The site on Gll1955, a protein from Gloeobacter, poses a problem of mixed chemistry. Its helices and loops expose leucine, valine, proline and tryptophan beside serines, a glutamate and open backbone, so a binder must cover nonpolar surface without stranding polar groups. All structures and binding effects described here are computed, and none has been measured.

Target sequence: MNAPPYSLAAKELANAEALQELIISLLVESLEEEQIDPEDIDLRQPLGSYGLSSVQALVLLGKLEKQVGFALSPTVLWNYPTIQALAGWLVEEIEAAAHRQEI

Starting nanobody: QVQLQESGGGLEQAGDSLRLSCAASGLTSGVEVDGWFRQAPGKEREFVAYIIPELGDIYYTNSVKGRFTISRDNAKNTVYLQMNSLKPEDTAVYYCARGVFYDDPGGWSMEEYWGQGTQVTVSS

Modelled complex:
């Protein structure tokens, strides 16, 4: 249920399911007092609808940046408000970053 | 509503320093995130740095870490970007931006405010 003690390898992060699980774990961690079952999380439901405040969302974003290894614009929380959308966008960004570094 | 005005851009040589300022006007009740972005000719606008004053969190894109410092003077409602060890690759129009997050039932909303940009040119 929890994310690994250390960040996922870059290759593993270019996987939508792995990113979804990572984001789920961060969401559950952020909402620890609600004791939400990860199995009950709907990937298509907006993150804010789980009771996540804007401050908690920004903290979650910071943790996500550490895992993926690059800074994320805070506007991604607005543009990609569900776990599915955010993970999908991240796959594209990680793949783009990996190609640039291979040159 | 918030209005942002950048200043401090100019022509510099590689290795020089330059400080950009972003004066903000207007009051908000939301959580503010202040950022700097830049856009070189023919390229997409890219994130440079942001600060979340309420959390004390600061983030930088990798290419500027150790060279650039973002800060905010809350009394003056002004955000700064100190740019040291400038490189020709830093040449761009620099934009300040403020995201304001409001908590609403069922989620949150965010309003974006952008400055008009200030040119920074670094020659080798």
């Amino acid at each position: 249920m929890n994310a690994p003690p250390y960040s996922l390898a870059a290759k593993e992060l270019a996987n939508a399911e792995a990113l979804q699980e990572l984001i789920i774990s961060l969401l559950v961690e952020s909402l620890e007092e609600e004791q939400i079952d990860p199995e009950d999380i709907d990937l298509r439901q907006p993150l804010g609808s789980y009771g996540l405040s804007s401050v908690q969302a920004l903290v979650l974003l910071g943790k996500l940046e550490k895992q993926v290894g690059f800074a994320l614009s805070p506007t991604v929380l607005w543009n990609y408000p569900t776990i599915q959308a955010l993970a999908g966008w991240l796959v594209e960004e990680i793949e783009a970053a990996a190609h640039r570094q291979e040159i | 509503q918030v209005q942002l005005q950048e200043s401090g851009g100019g022509l510099e040589q590689a290795g020089d320093s330059l400080r950009l300022s972003c004066a903000a006007s207007g009051l908000t009740s939301g959580v503010e995130v202040d950022g700097w972005f830049r856009q070189a000719p023919g390229k997409e606008r890219e994130f440079v740095a942001y600060i979340i004053p309420e959390l004390g969190d600061i983030y930088y894109t990798n290419s500027v870490k150790g060279r650039f410092t973002i800060s905010r003077d809350n009394a003056k409602n002004t955000v700064y970007l100190q740019m040291n060890s400038l490189k020709p690759e830093d040449t761009a129009v620099y934009y300040c931006a403020r995201g304001v997050f409001y908590d609403d039932p069922g989620g949150w909303s965010m309003e974006e405010y952008w400055g008009q940009g200030t040119q920074v040119t670094v020659s080798s």

Numbering runs sequentially along each chain rather than by an antibody scheme. Swaps always refer to the nanobody, and each round is compared with the baseline, the best design so far.

## Round 1

F101W/W108F exchanges two CDR3 aromatics. Phe101 rests on target Ser54, while Trp108 lies against target Leu47, Gly48, Leu52, Ala57 and Leu77. The variant scores below the baseline. No reliable binding mode emerges, so the fit of either new ring is unknown.

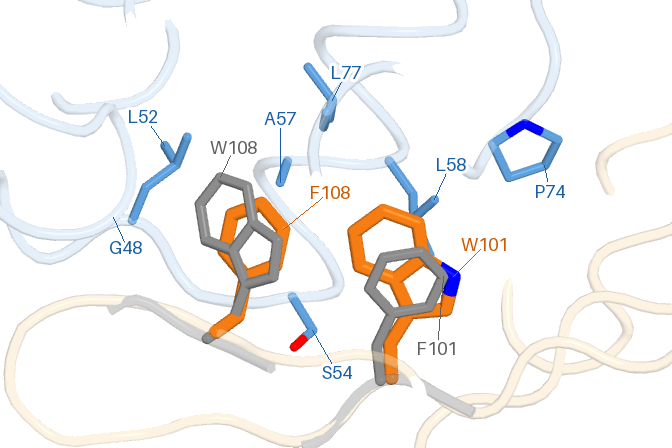
W108F and F101W near target Leu52, Ser54 and Leu77, with old side chains gray, new ones orange and target residues blue. Throughout, dashed lines are the polar contacts of just the one model drawn; the discussion ignores those that don't recur across predictions.

## Round 2

I52G/E54F/Y59Q alters CDR2, where Ile52 touches target Leu58, Glu54 grazes target Val55, and Tyr59 meets target Gly62 and Glu65. Predicted affinity falls. The complex is uncertain, though glycine plausibly leaves a gap beside the target leucine.

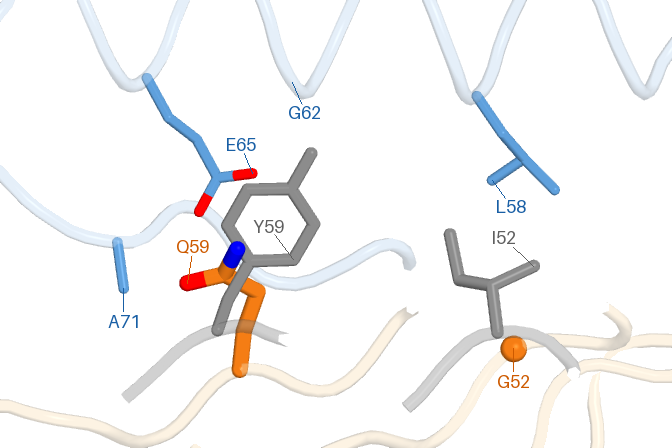
Y59Q and I52G with target Leu58, Gly62, Glu65 and Ala71.

## Round 3

L55Q/W108F makes CDR2 Leu55 polar where it meets target Val55 and Val59, and shrinks the ring beside target Leu52. The predicted effect is negative. Docking is unresolved, but an amide may be a poor partner for valines.

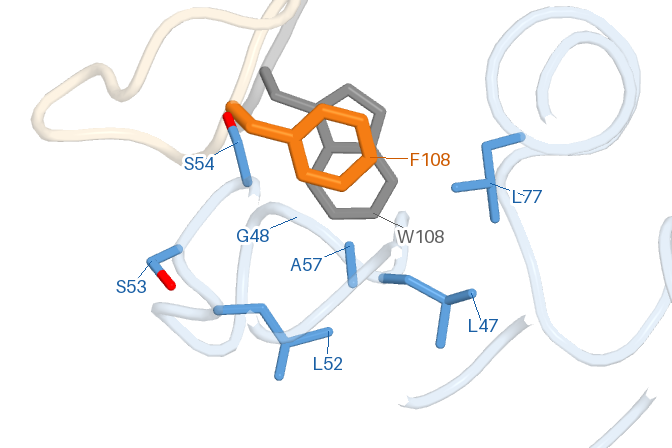
W108F with target Leu47, Gly48, Leu52 and Ala57.

## Round 4

In CDR2, Tyr50 hydrogen-bonds to target Glu65 and lies on target Pro74. Y50R/L55M/G106L replaces it, the valine-facing Leu55, and a CDR3 glycine that brushes target Gly48 and Ser49. The combination is expected to reduce affinity. No dependable structure results; arginine could pair with glutamate but may cover proline less well than a ring.

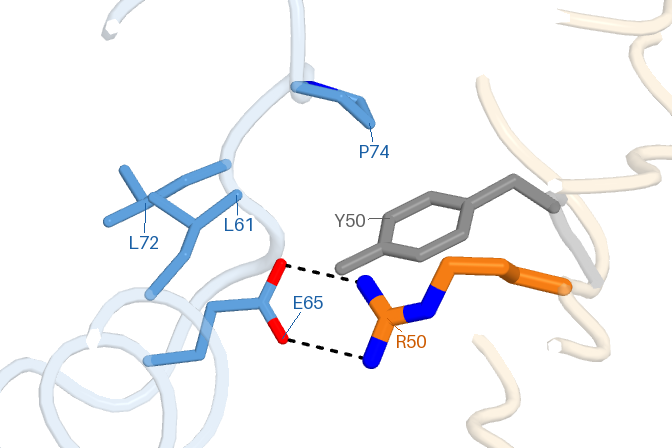
Y50R with target Leu61, Glu65 and Pro74.

## Round 5

Y59H/F101W changes the rings facing target Gly62 and Glu65, and target Ser54, respectively. Predicted affinity is essentially unchanged, and the baseline stays. His59 hydrogen-bonds to target Glu65, and Trp101 extends to target Leu58 and Leu77. The larger ring apparently fits, but the added contacts bring no net gain.

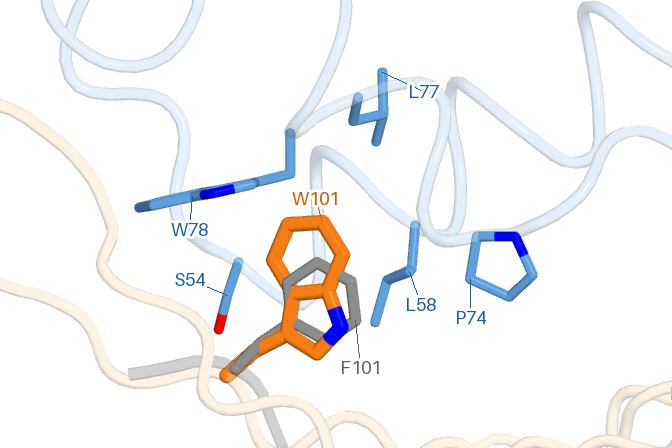
F101W with target Ser54, Leu58 and Leu77.

## Round 6

Y50W/L55Q/E112S replaces the tyrosine bonded to target Glu65, the leucine on the target valines, and CDR3 Glu112, which touches target Thr75. This design scores below the baseline. Its placement is unclear, although tryptophan cannot put a hydrogen-bond donor where tyrosine does.

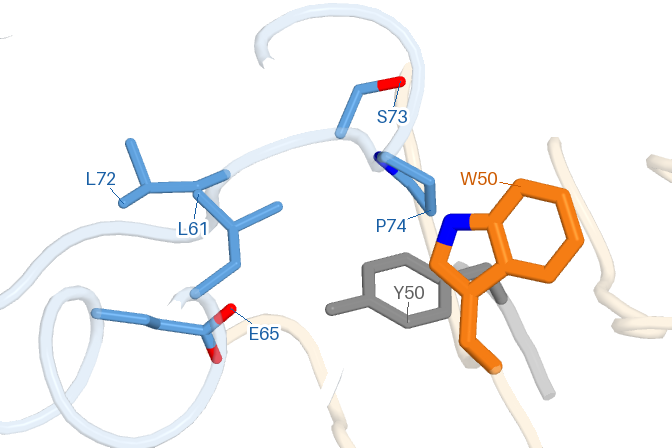
Y50W with target Glu65, Leu72 and Pro74.

## Round 7

I52N/F101M puts an amide in place of the isoleucine on target Leu58 and a flexible chain in place of the ring on target Ser54. The predicted effect is negative. With no trustworthy complex, poorer nonpolar packing is only a possible cause.

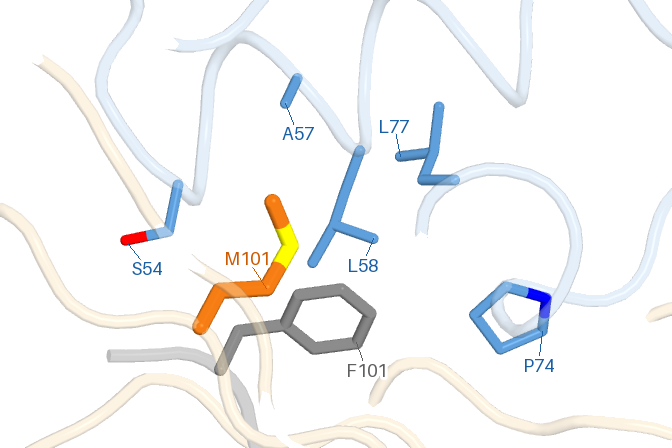
F101M with target Ser54, Ala57 and Leu58.

## Round 8

V33I/I52L/G107A makes small aliphatic changes. CDR1 Val33 touches target Leu58 and Pro74, Ile52 shares that leucine, and CDR3 Gly107 skims target Gly48 and Ser49. Predicted affinity falls. The model settles on no clear arrangement, and side-chain shape may matter here as well as hydrophobicity.

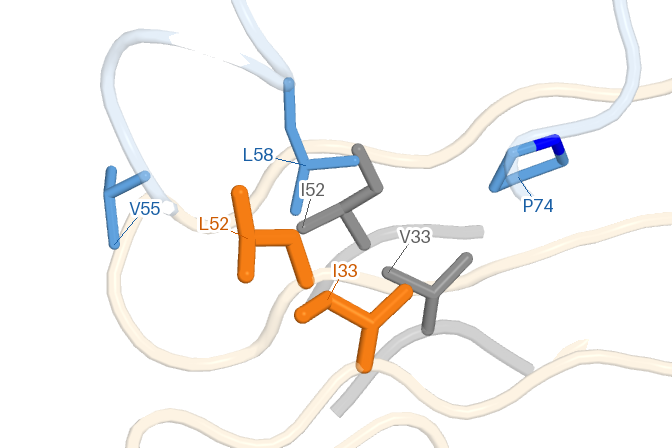
V33I and I52L with target Val55, Leu58 and Pro74.

## Round 9

G99L/S109I/E112Q acts on CDR3. Gly99 has no stable target contact, Ser109 grazes target Trp78, and Glu112 rests on target Thr75. Predicted affinity rises, and all three swaps enter the baseline.

Leu99 now covers target Pro74 and Thr75, and framework Phe47 gains target Leu72. Neither Ile109 nor Gln112 holds a steady contact. Filling the space left by glycine is a likely contribution, though no swap is tested alone.

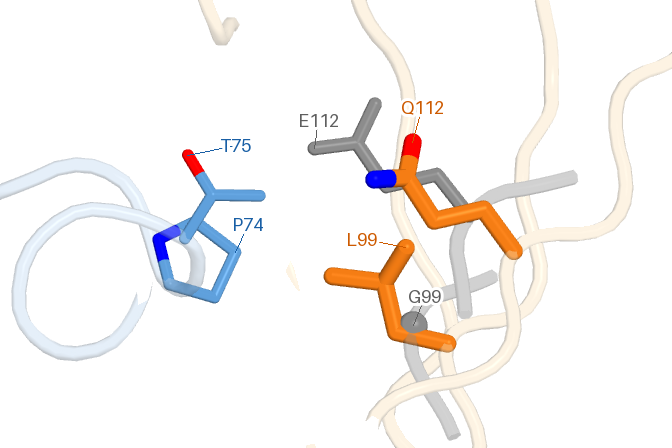
G99L and E112Q with target Pro74 and Thr75.

## Round 10

Y50L/Y59A/L99N changes Tyr50 and Leu99, both on target Pro74, and Tyr59 beside target Gly62 and Glu65. The variant scores below the baseline. All three replacements make only glancing contact, and binder Phe47 loses target Leu72 and Ser73. Thinner coverage probably outweighs gains elsewhere, including a hydrogen bond from the binder's Tyr102 backbone to target Ser54.

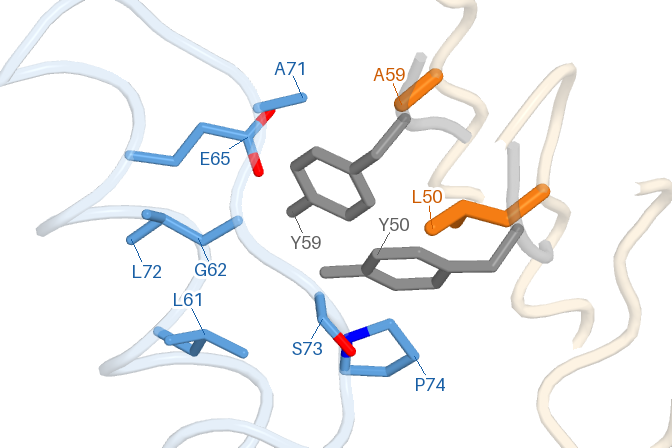
Y50L and Y59A with target Gly62, Glu65 and Pro74.

## Round 11

F101V/G107Y/W108Y replaces Phe101, now on target Leu58, Gly107 at the edge of target Gly48, and Trp108, spread over target Leu47, Gly48, Leu52, Ser54 and Ala57. Predicted affinity falls sharply.

Val101 touches target Ser54 instead of Leu58, Tyr107 finds no steady partner, and Tyr108 misses target Leu47. Lost leucine packing may contribute, as may a new hydroxyl near nonpolar surface.

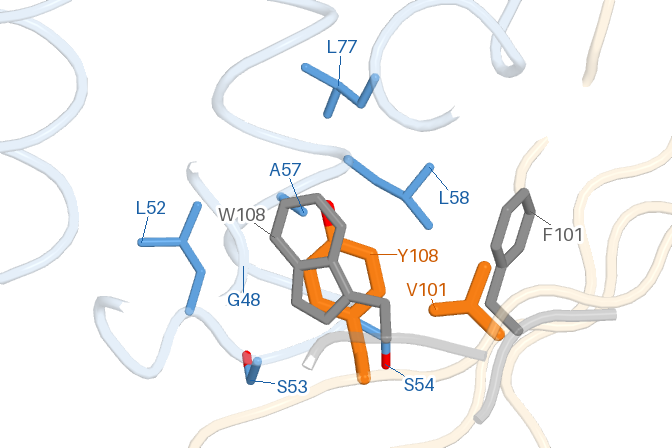
W108Y and F101V with target Leu52, Ser54, Ala57 and Leu58.

## Round 12

L99M/W108S substitutes the leucine on target Pro74 and Thr75 and the tryptophan over target Leu47, Leu52 and Ala57. The predicted effect is strongly negative. No credible complex forms in the model, and serine is probably too small and polar to cover the ring's patch.

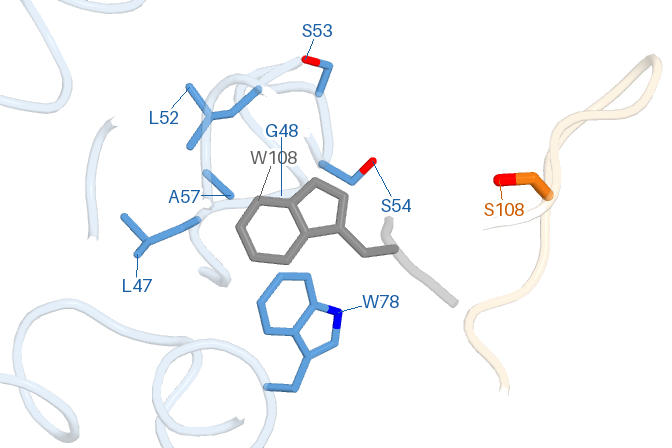
W108S, laid onto the earlier design's pose, with target Leu47, Leu52 and Ala57.

## Round 13

Y59Q/W108F revisits the tyrosine at target Gly62 and Glu65 and the tryptophan around target Leu52. The pair is expected to enhance affinity and joins the baseline.

Gln59 touches target Ala71. Phe108 keeps target Gly48, Leu52 and Ala57 and forms a backbone-to-backbone hydrogen bond with that leucine. Binder Phe101 gains target Leu77 and bonds through its backbone to target Ser54, while CDR1 Val31 reaches target Leu58. A smaller ring may let CDR3 settle closer. Both swaps appeared earlier in lower-scoring variants, so companion swaps or the surrounding sequence evidently matter.

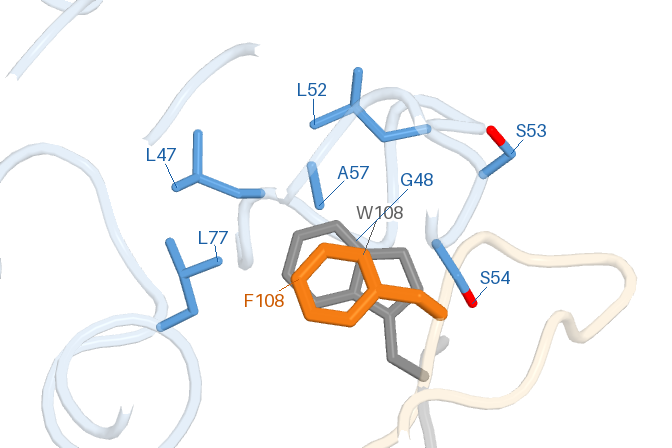
W108F with target Gly48, Leu52, Ala57 and Leu77.

## Round 14

E54R/D104V/E111T removes three acids: Glu54, which grazes target Val55, and CDR3 Asp104 and Glu111, which lack steady contacts. The design scores above the baseline and replaces it.

Arg54 only brushes target Val55, Thr111 skims target Trp78, and Val104 stays free. Binder Gly106 gains a backbone hydrogen bond with target Gly51. Phe108 picks up target Leu47 and shifts its backbone bond from target Leu52 to Gly48. The new side chains' contacts explain little, but shedding negative charge may suit this acidic target.

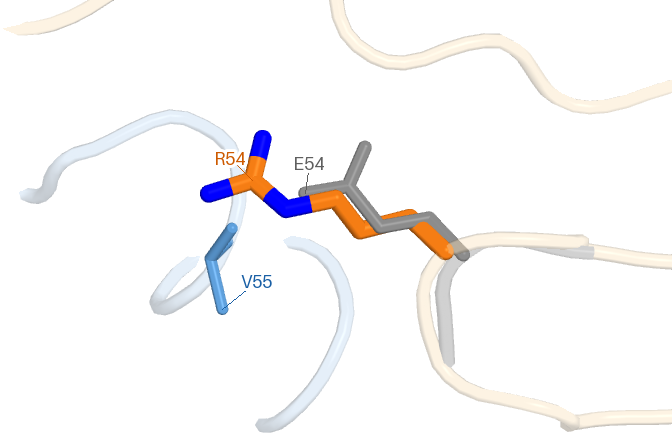
E54R with target Val55.

## Round 15

V33I/Y50K/T111V changes the valine on target Leu58 and Pro74, the tyrosine on target Glu65 and Pro74, and the threonine near target Trp78. Predicted affinity drops steeply. The binding mode is undetermined; as with arginine, positive charge may not compensate for losing the ring.

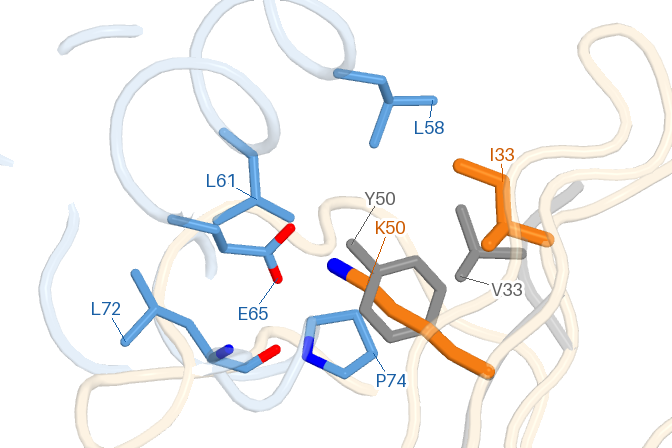
Y50K and V33I, laid onto the earlier design's pose, with target Leu58, Glu65 and Pro74.

## Round 16

S29F/Q59Y/Q112A replaces CDR1 Ser29, which has no steady contact, Gln59 on target Ala71, and Gln112, now on target Trp78. The predicted effect is negative.

Phe29 finds no partner, and Ala112 scarcely reaches the tryptophan. Tyr59 touches target Glu65 and Ala71, while binder Tyr50 loses its packing on that glutamate. The two tyrosines may compete for space.

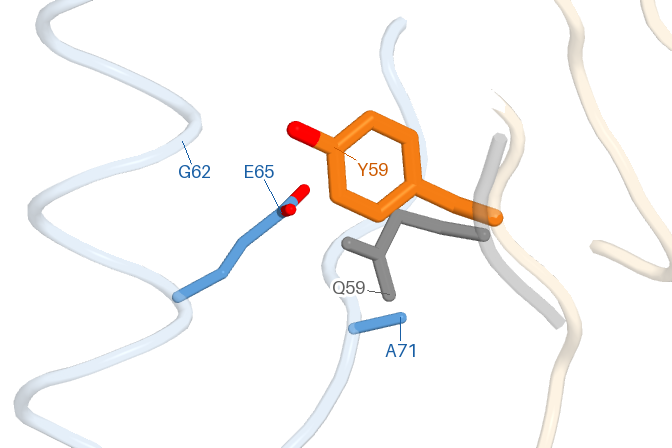
Q59Y with target Gly62, Glu65 and Ala71.

## Round 17

Y50V/L55K/T111S alters the tyrosine on target Glu65 and Pro74, Leu55, now only brushing target Val55, Leu58 and Val59, and Thr111 beside target Trp78. The variant scores far below the baseline.

Val50 keeps target Pro74 but loses Glu65, while Lys55 and Ser111 remain marginal. Binder Val31 loses target Ser54 and Leu58, and framework Phe37 leaves target Pro74. New hydrogen bonds from Gln59 to target Glu65 and from Gln112 to target Trp78 apparently cannot offset the lost packing.

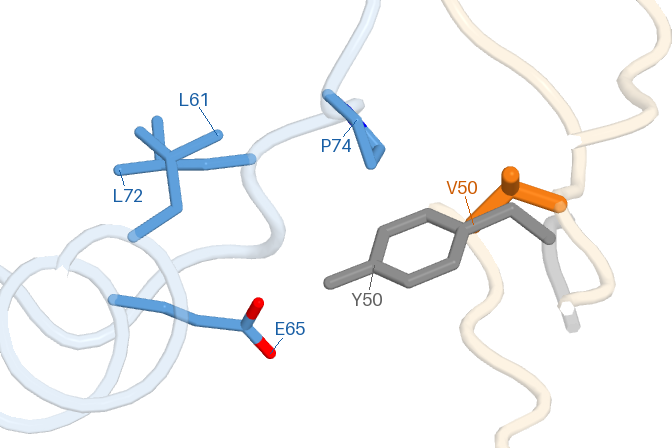
Y50V with target Leu61, Glu65 and Pro74.

## The resulting design

The best design is that of round 14, carrying E54R/Y59Q/G99L/D104V/W108F/S109I/E111T/E112Q. It scores far above the starting nanobody, and its interface is predicted with confidence.

Final sequence: QVQLQESGGGLEQAGDSLRLSCAASGLTSGVEVDGWFRQAPGKEREFVAYIIPRLGDIQYTNSVKGRFTISRDNAKNTVYLQMNSLKPEDTAVYYCARLVFYDVPGGFIMTQYWGQGTQVTVSS

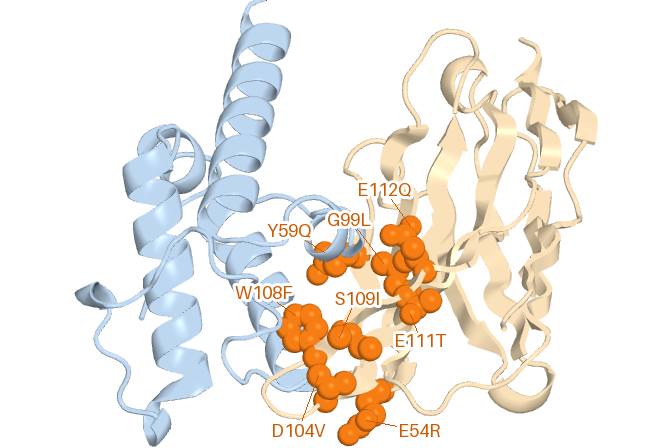
The final complex, with the target pale blue, the binder pale orange and side chains that differ from the start as orange spheres.

## What the target wants

The predictions favor nonpolar cover around target Pro74, supplied by binder Val33, Phe37, Phe47, Tyr50 and Leu99. Tyrosine suits position 50, probably because it both covers that proline and hydrogen-bonds to target Glu65. Glutamine at 59 fits alongside, against target Ala71. Target Leu58 is met by binder Val31, Val33, Ile52 and an aromatic at 101, while binder Met110 and Gln112 cover target Trp78.

Position 108 favors a hydrophobic ring over target Leu47, Leu52 and Ala57, with phenylalanine in the best design. Around it, CDR3 satisfies polar groups: binder Asp103 and the backbone at 101 and 102 bond to target Ser54, and the backbone at 106 and 108 bonds to target Gly51 and Gly48. Fewer peripheral acids also appear favorable.

The predictions argue against replacing Tyr50, Ile52 or Leu55, enlarging Val33, removing the rings at 101 or 108, and adding bulk at Gly106 or Gly107. Because every round combines swaps, these preferences for single positions remain inferences.